Client: What is the target, and where does the binder sit?

Consultant: It is a sigma subunit of bacterial RNA polymerase. The site is a largely helical surface with hydrophobic side chains bordered by polar and charged ones. All structures and binding effects here are computed predictions, not experimental measurements.

Client: The target sequence is: MKDETVYIDLIQLTLSGNKEAYSELYDVTIQEVYKTAHFLIEDKTDVDDVVQEIYIQLYESLRKYDSEKPFRPWLIGLAIKQIHSYRRKRWMRLRIIKKAEEQRKPVQIDFSNDLISKISNQKLIELIHKLPYKLKQVIILRYLHDYSQEEVAQILHIPIGTVKSRIHAALKKLRQKEQIEEIFLGEVGNVK

The starting minibinder, 63 residues long, is: MTVEEAEARVAEWKRRRAAGELMPDEADYDEERQQLIYYIKAVLAGDEEAANKYLEYVRRLSQ

Predicted structure:
Amino acid sequence: MKDETVYIDLIQLTLSGNKEAYSELYDVTIQEVYKTAHFLIEDKTDVDDVVQEIYIQLYESLRKYDSEKPFRPWLIGLAIKQIHSYRRKRWMRLRIIKKAEEQRKPVQIDFSNDLISKISNQKLIELIHKLPYKLKQVIILRYLHDYSQEEVAQILHIPIGTVKSRIHAALKKLRQKEQIEEIFLGEVGNVK
Amino acid sequence: MTVEEAEARVAEWKRRRAAGELMPDEADYDEERQQLIYYIKAVLAGDEEAANKYLEYVRRLSQ
Repeated sequence: MKDETVYIDLIQLTLSGNKEAYSELYDVTIQEVYKTAHFLIEDKTDVDDVVQEIYIQLYESLRKYDSEKPFRPWLIGLAIKQIHSYRRKRWMRLRIIKKAEEQRKPVQIDFSNDLISKISNQKLIELIHKLPYKLKQVIILRYLHDYSQEEVAQILHIPIGTVKSRIHAALKKLRQKEQIEEIFLGEVGNVK
Repeated sequence: MTVEEAEARVAEWKRRRAAGELMPDEADYDEERQQLIYYIKAVLAGDEEAANKYLEYVRRLSQ
């Protein structure tokens, strides 16, 4: 089980002015925060900047953290808020520029001897990235981070029934018969 | 992880479902959806070995 007392100790030391404690808090949280941003941010070149902003906001918000609640879900909720803000600003800029919508780019991947399995895994990752954003959020929180549906509801500030329906919809999209044939059957030569 | 271990995880899920031991949200899934969930989790974790074993298990069933 995760050791929530480690986070609480580091937070208390950080709030009392211990600079090393915040660095340690970063070290023990960065992988989860970075993976969240990596999957939810469309332009991967922006991930590092958004992660940096998340930690700036974390430092400014630590006094607001309710120690009676688990820290990791609170942190991920803060990260998702920053990702939402980034995405809204990015969409506004893209609408203004308009010129960059060329044809979709070809995928260039260097394949090895384990070709069929790697193609299927890459296809699943692409399908997840193509999910509507709100469905992708619940998939990432539920299956990458292993939060319960109640925890996902708390993180996203939505009703648990909405979490359940979004997980159901996301799994249904990923399970569609044509996509299942590509993923689970591993077809290199087309059967059609 | 081995294909037999992937198979065992699915079999244990089926046993728990039949015994009423799953959380209500887990119990609503069918076996095919649960197999997809295990595959999704392995791929998201970057665990290529586990992902490949779940695919290999599912492909055996498609025979």

Each design mutates the parent sequence, meaning the best binder so far. What happens with glutamate in place of both Asp30 and Leu36, and threonine in place of Ala51?

Consultant: The binder's Asp30 forms a salt bridge with target Arg175, Leu36 lies against target Leu174, Arg175 and Phe184, and Ala51 grazes target Asn121. The design scores below the parent sequence, with no reliable pose. Putting a charge in a hydrophobic spot at position 36 may be costly, but the mutations cannot be separated.

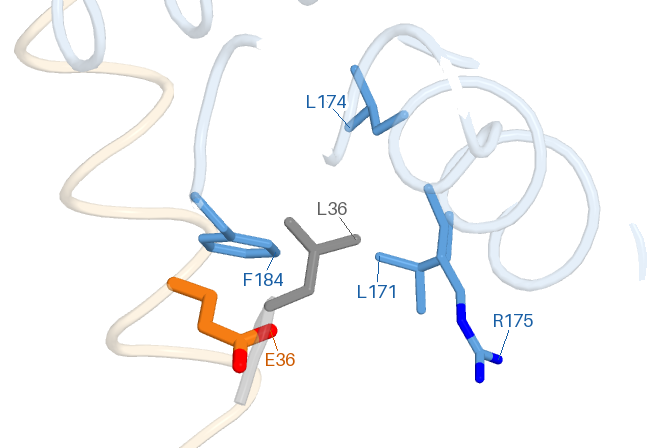
Glutamate in place of Leu36, overlaid on the parent's pose near target Leu174, Arg175 and Phe184, with the old side chain gray, the new one orange and target residues blue. Dashes in these pictures mark polar contacts in a single prediction; the text goes by what most predictions agree on, which may be fewer bonds.

Client: What about phenylalanine in place of Tyr39, aspartate in place of Asn52 and alanine in place of Ser62?

Consultant: Tyr39 hydrogen-bonds to target Ser120 and Asn121 and rests on Leu124 and Phe184. Asn52 and Ser62 only brush the target. The modelled interaction gets weaker, and the binder's placement is uncertain. Phenylalanine keeps the ring but lacks the hydroxyl, so lost hydrogen bonding may contribute.

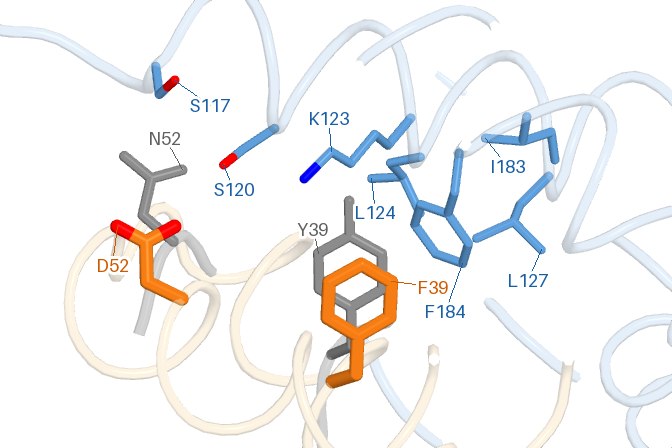
Phenylalanine in place of Tyr39 and aspartate in place of Asn52, near target Ser120, Leu124 and Phe184.

Client: And tyrosine in place of Glu32, leucine in place of Tyr39 and lysine in place of Arg59?

Consultant: Besides Tyr39's contacts, this involves Glu32's salt bridge to target Arg175 and Arg59's hydrogen bonds to target Ser120 and the Phe184 backbone. The combination is computed to be unfavorable. No trustworthy pose emerges, though again position 39 loses its hydroxyl, which may matter.

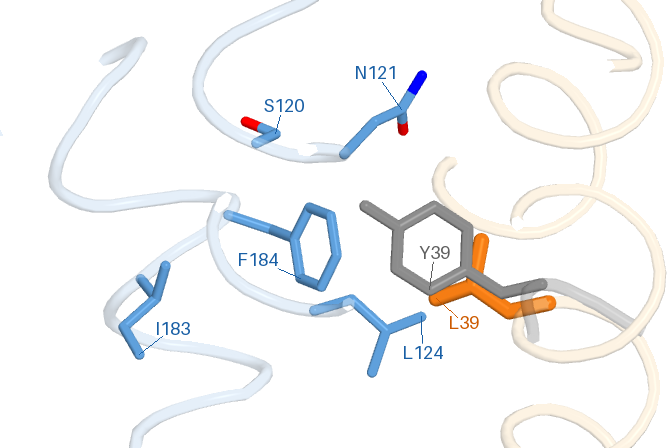
Leucine in place of Tyr39, near target Ser120, Asn121 and Leu124.

Client: How does tryptophan in place of Ile37 fare, with alanine in place of Lys41?

Consultant: Both original residues touch target Tyr143. Ile37 also meets target Leu171, while Lys41 pairs with target Asp146. The mutations are predicted to be deleterious, leaving the pose unresolved. Tryptophan may be too bulky, and alanine cannot form the salt bridge.

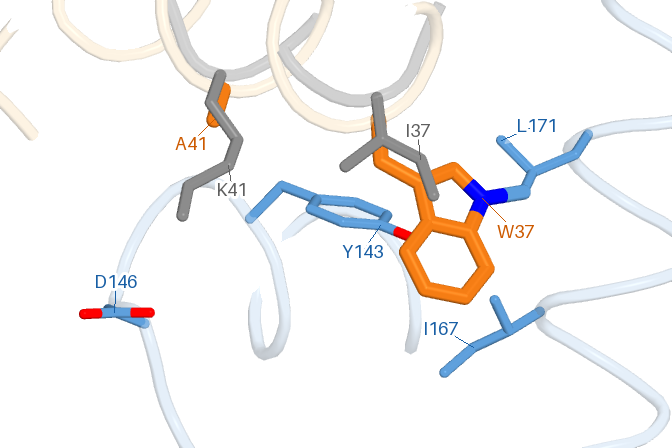
Tryptophan in place of Ile37 and alanine in place of Lys41, near target Tyr143, Asp146 and Leu171.

Client: Take leucine in place of Tyr29, tyrosine in place of Leu44 and valine in place of Ser62.

Consultant: Tyr29 leans on target Leu171, and Ser62 skims target Leu185. Leu44 nestles among the target's Phe39, Ile128, Tyr143 and Leu144. This design scores below the parent and has no dependable pose. A larger side chain with a hydroxyl may fit Leu44's pocket poorly.

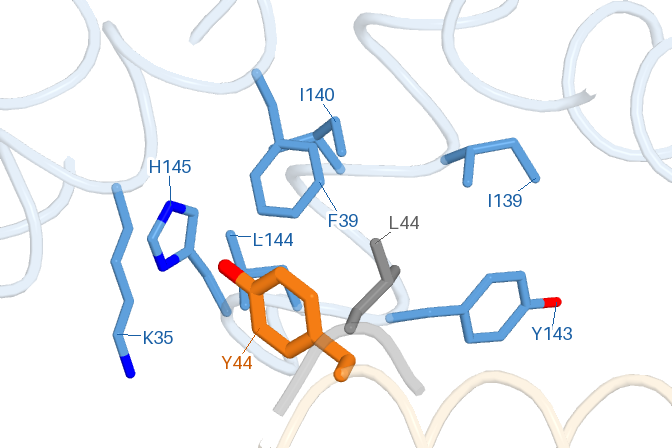
Tyrosine in place of Leu44, overlaid on the parent's pose near target Phe39, Tyr143 and Leu144.

Client: What about aspartate in place of Tyr29 and glutamine in place of Asn52?

Consultant: Tyr29 contacts target Leu171, while Asn52 hardly reaches target Asn121. The modelled interaction gets weaker. A charge beside leucine could be unwelcome, but without a reliable pose neither mutation can be singled out.

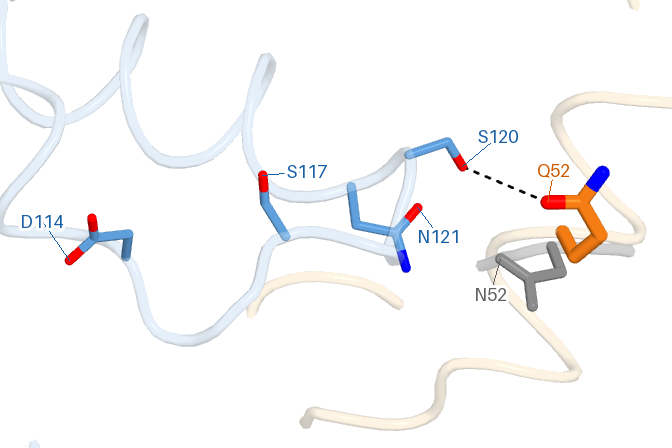
Glutamine in place of Asn52, near target Ser117, Ser120 and Asn121.

Client: And aspartate in place of Met23, glycine in place of Glu32 and methionine in place of Gln34?

Consultant: Only Glu32 has a lasting contact, lying against target Arg175 in a salt bridge. The design scores far above the parent and becomes the new parent sequence. Gly32 scarcely touches Arg175, and Asp23 and Met34 make no consistent target contact. That salt bridge appears dispensable, but the contacts do not explain the gain.

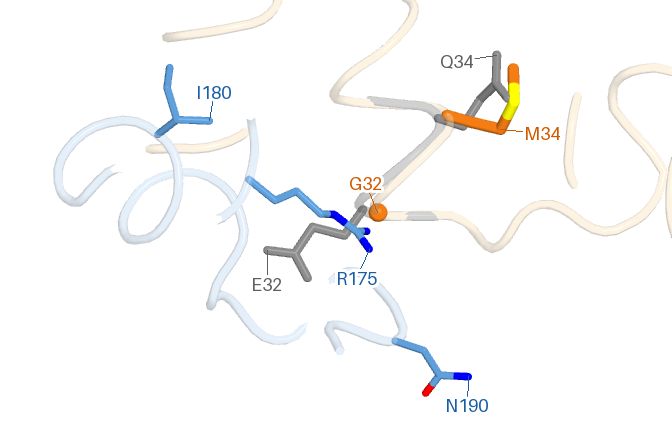
Glycine in place of Glu32 and methionine in place of Gln34, with target Arg175, Ile180 and Asn190.

Client: What comes of valine in place of Leu55, arginine in place of Val58 and glutamate in place of Leu61?

Consultant: In this parent, Leu55 and Val58 cover target Ile183, with Val58 also on Phe184. Leu61 has no stable target contact. The combination is computed to be strongly unfavorable, and no clear pose remains. Shortening one hydrophobic side chain and charging another probably spoils the packing on this patch.

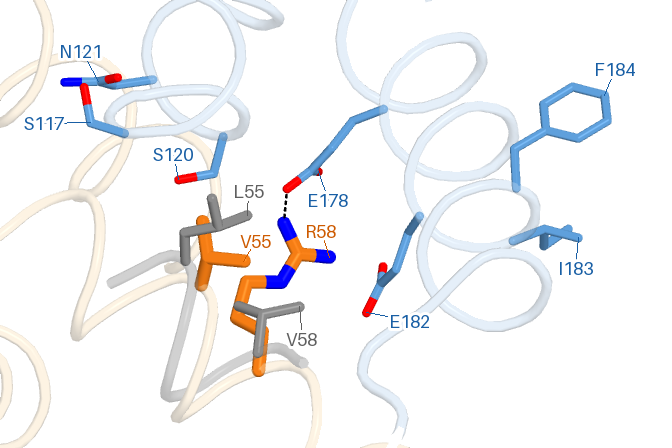
Valine in place of Leu55 and arginine in place of Val58, near target Ile183 and Phe184.

Client: Consider leucine in place of Ala11 and threonine in place of Arg33.

Consultant: Ala11 makes no regular target contact. Arg33 hydrogen-bonds to target His168 and lies on Leu171, but is close to the target's positively charged Arg175. The modelled interaction gets stronger, and both mutations join the parent sequence. Thr33 hydrogen-bonds to Arg175, while binder Tyr29 gains packing on Leu171 and binder Arg59 bonds to the target's Ile183 backbone. Trading repulsion for a hydrogen bond plausibly helps, though Leu11 could contribute without touching the target.

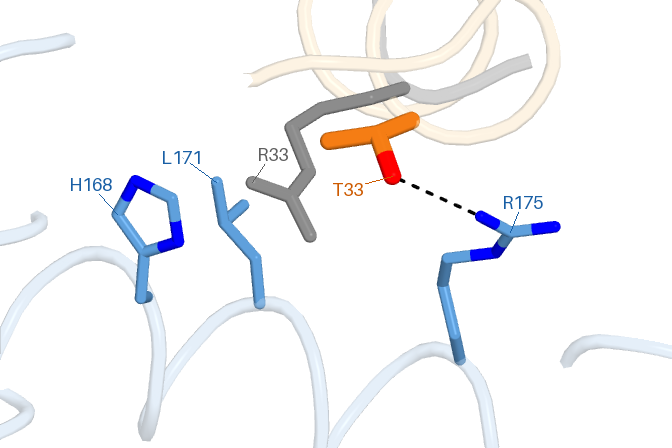
Threonine in place of Arg33, near target His168, Leu171 and Arg175.

Client: What about alanine in place of Asp25, glycine in place of Asp28 and glutamine in place of Leu44?

Consultant: Asp25 hydrogen-bonds to the target's Gln149 backbone, Asp28 pairs with target Lys164, and Leu44 fills its pocket, now including target Ile140. The design is predicted to be strongly deleterious, with no settled pose. An amide in the hydrophobic pocket and the lost polar contacts could each be responsible.

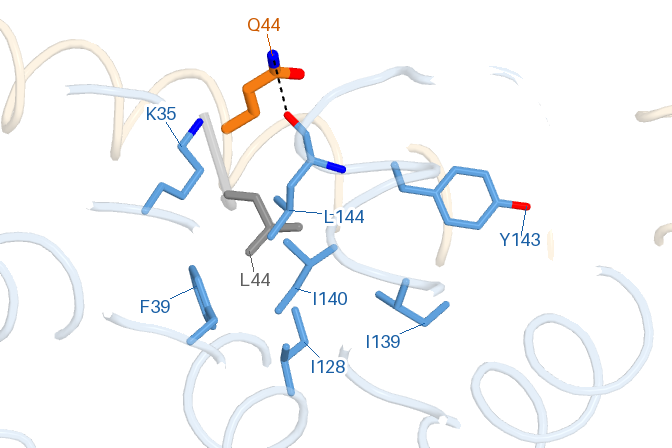
Glutamine in place of Leu44, among target Phe39, Ile128, Ile140, Tyr143 and Leu144.

Client: And glutamine in place of Tyr29, with serine in place of Val43?

Consultant: Tyr29 rests on target His168 and Leu171, and Val43 on target Asn121, Leu124 and Ile125. The modelled interaction gets much weaker. The binder shifts, Gln29 only grazes Leu171, and Ser43 keeps just Leu124 and Ile125. Binder Ile40 gains target Leu174, but binder Asp25 and Tyr39 each lose a hydrogen bond. Small, polar serine probably covers this hydrophobic surface poorly, although its effect is not isolated.

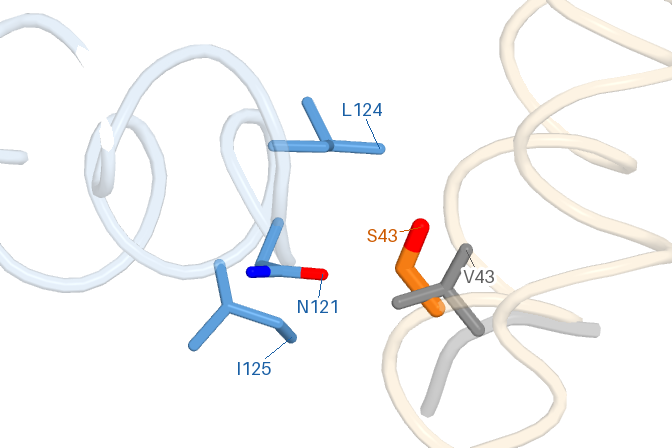
Serine in place of Val43, near target Asn121, Leu124 and Ile125.

Client: How about glycine in place of Leu22 and phenylalanine in place of Tyr54?

Consultant: Neither original residue touches the target consistently. The pair is predicted to be beneficial and is carried into the parent sequence. The new residues also lack stable target contacts, but binder Asp23 gains a salt bridge with target Arg142, while Arg59 loses its bond to Ile183. Glycine may let the loop turn Asp23 toward its partner, though Phe54 may also matter.

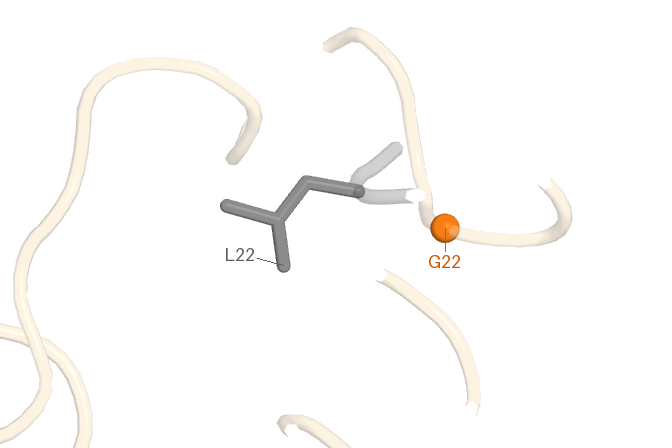
Glycine in place of Leu22, with no target residue near enough to draw.

Client: What happens with proline in place of Ala27 and aspartate in place of Glu48?

Consultant: Ala27, in the loop, has no lasting target contact, and Glu48 brushes target Lys118 and Asn121. The design scores far below the parent. Both new residues touch the target only lightly, and the Asp23 salt bridge to target Arg142 disappears. Proline may restrict the loop's shape.

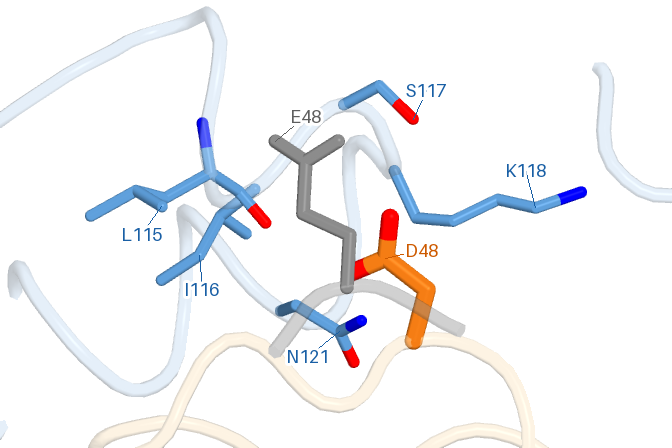
Aspartate in place of Glu48, near target Ser117, Lys118 and Asn121.

Client: And leucine in place of Tyr29, again with aspartate in place of Glu48?

Consultant: Tyr29 sits against target His168 and Leu171, while Glu48 is peripheral. The pair is predicted to be about neutral, so the parent stays. Leu29 loses those contacts, Asp48 hydrogen-bonds to target Asn121, and binder Leu36 picks up target Ile180. Either the effects offset each other or Tyr29's packing matters little.

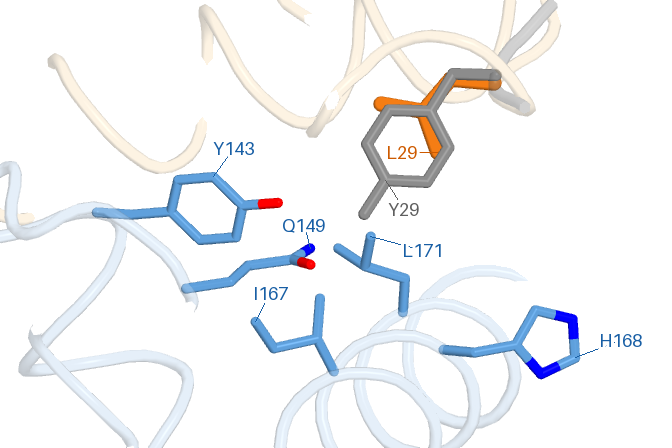
Leucine in place of Tyr29, near target His168 and Leu171.

Client: What about glutamine in place of Tyr39, threonine in place of Lys41 and tyrosine in place of Leu55?

Consultant: Tyr39 hydrogen-bonds to target Asn121 and contacts Leu124 and Ile183. Lys41 meets target Tyr143 and Asp146, and Leu55 covers target Ile183 and Phe184. The combination is computed to be highly unfavorable. Gln39 keeps a bond to Asn121 and contact with Leu124, but the pose moves, Thr41 loses the salt bridge, and Tyr55 and Val58 leave the hydrophobic patch. These losses probably add up.

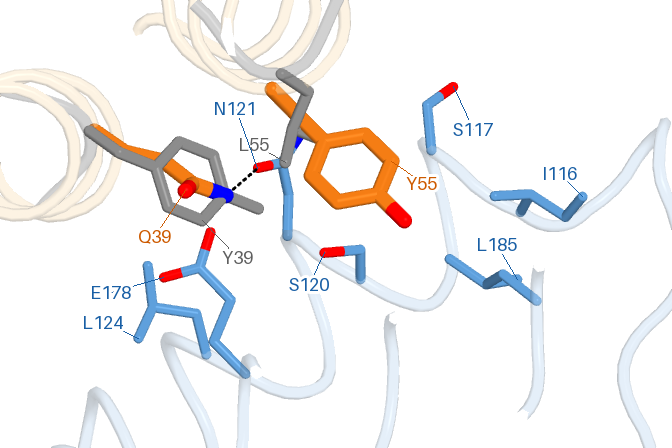
Glutamine in place of Tyr39 and tyrosine in place of Leu55, near target Ser120, Asn121 and Leu124.

Client: And proline in place of Ala27 together with leucine in place of Tyr29?

Consultant: Of these, only Tyr29 regularly touches the target, at His168 and Leu171. The modelled interaction gets far weaker. Neither new residue holds a target contact, and gains at binder Thr33, Leu36 and Arg59 do not compensate. Leu29 and Asp48 are tolerated together, yet each fares badly with Pro27. That implicates proline, perhaps through loop strain.

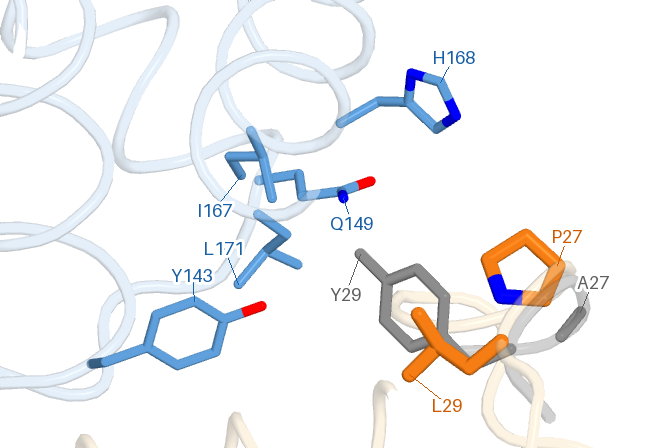
Proline in place of Ala27 and leucine in place of Tyr29, near target Gln149, His168 and Leu171.

Client: Which design is best overall?

Consultant: The one carrying Leu11, Gly22, Asp23, Gly32, Thr33, Met34 and Phe54. It scores far above the start, and its interface is confidently predicted. Its sequence is: MTVEEAEARVLEWKRRRAAGEGDPDEADYDEGTMQLIYYIKAVLAGDEEAANKFLEYVRRLSQ

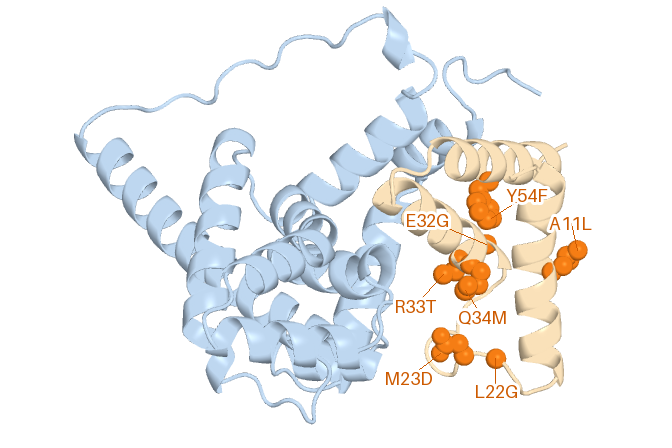
The final complex, with the target pale blue, the binder pale orange and side chains differing from the start as orange spheres.

Client: So what does this target want from a binder?

Consultant: The predictions favor a hydrophobic face on the binder's second helix: Leu36, Ile37, Ile40, Val43 and Leu44, covering target residues such as Leu124, Tyr143, Leu171 and Phe184. Tyr39 supplies both a ring for packing and hydrogen bonding to target Asn121. On the third helix, aliphatic Leu55 and Val58 cover the target's Ile183 and Phe184 patch.

Around that core, they favor complementary polar groups: binder Asp23 and Glu26 for target Arg142, Asp25 for target Gln149, Asp30 and uncharged Thr33 for target Arg175, and Lys41 for target Asp146. They argue against polar or oversized replacements in the hydrophobic face, a positive charge beside Arg175, and proline at binder position 27. Because every design combines mutations, each individual preference remains an inference.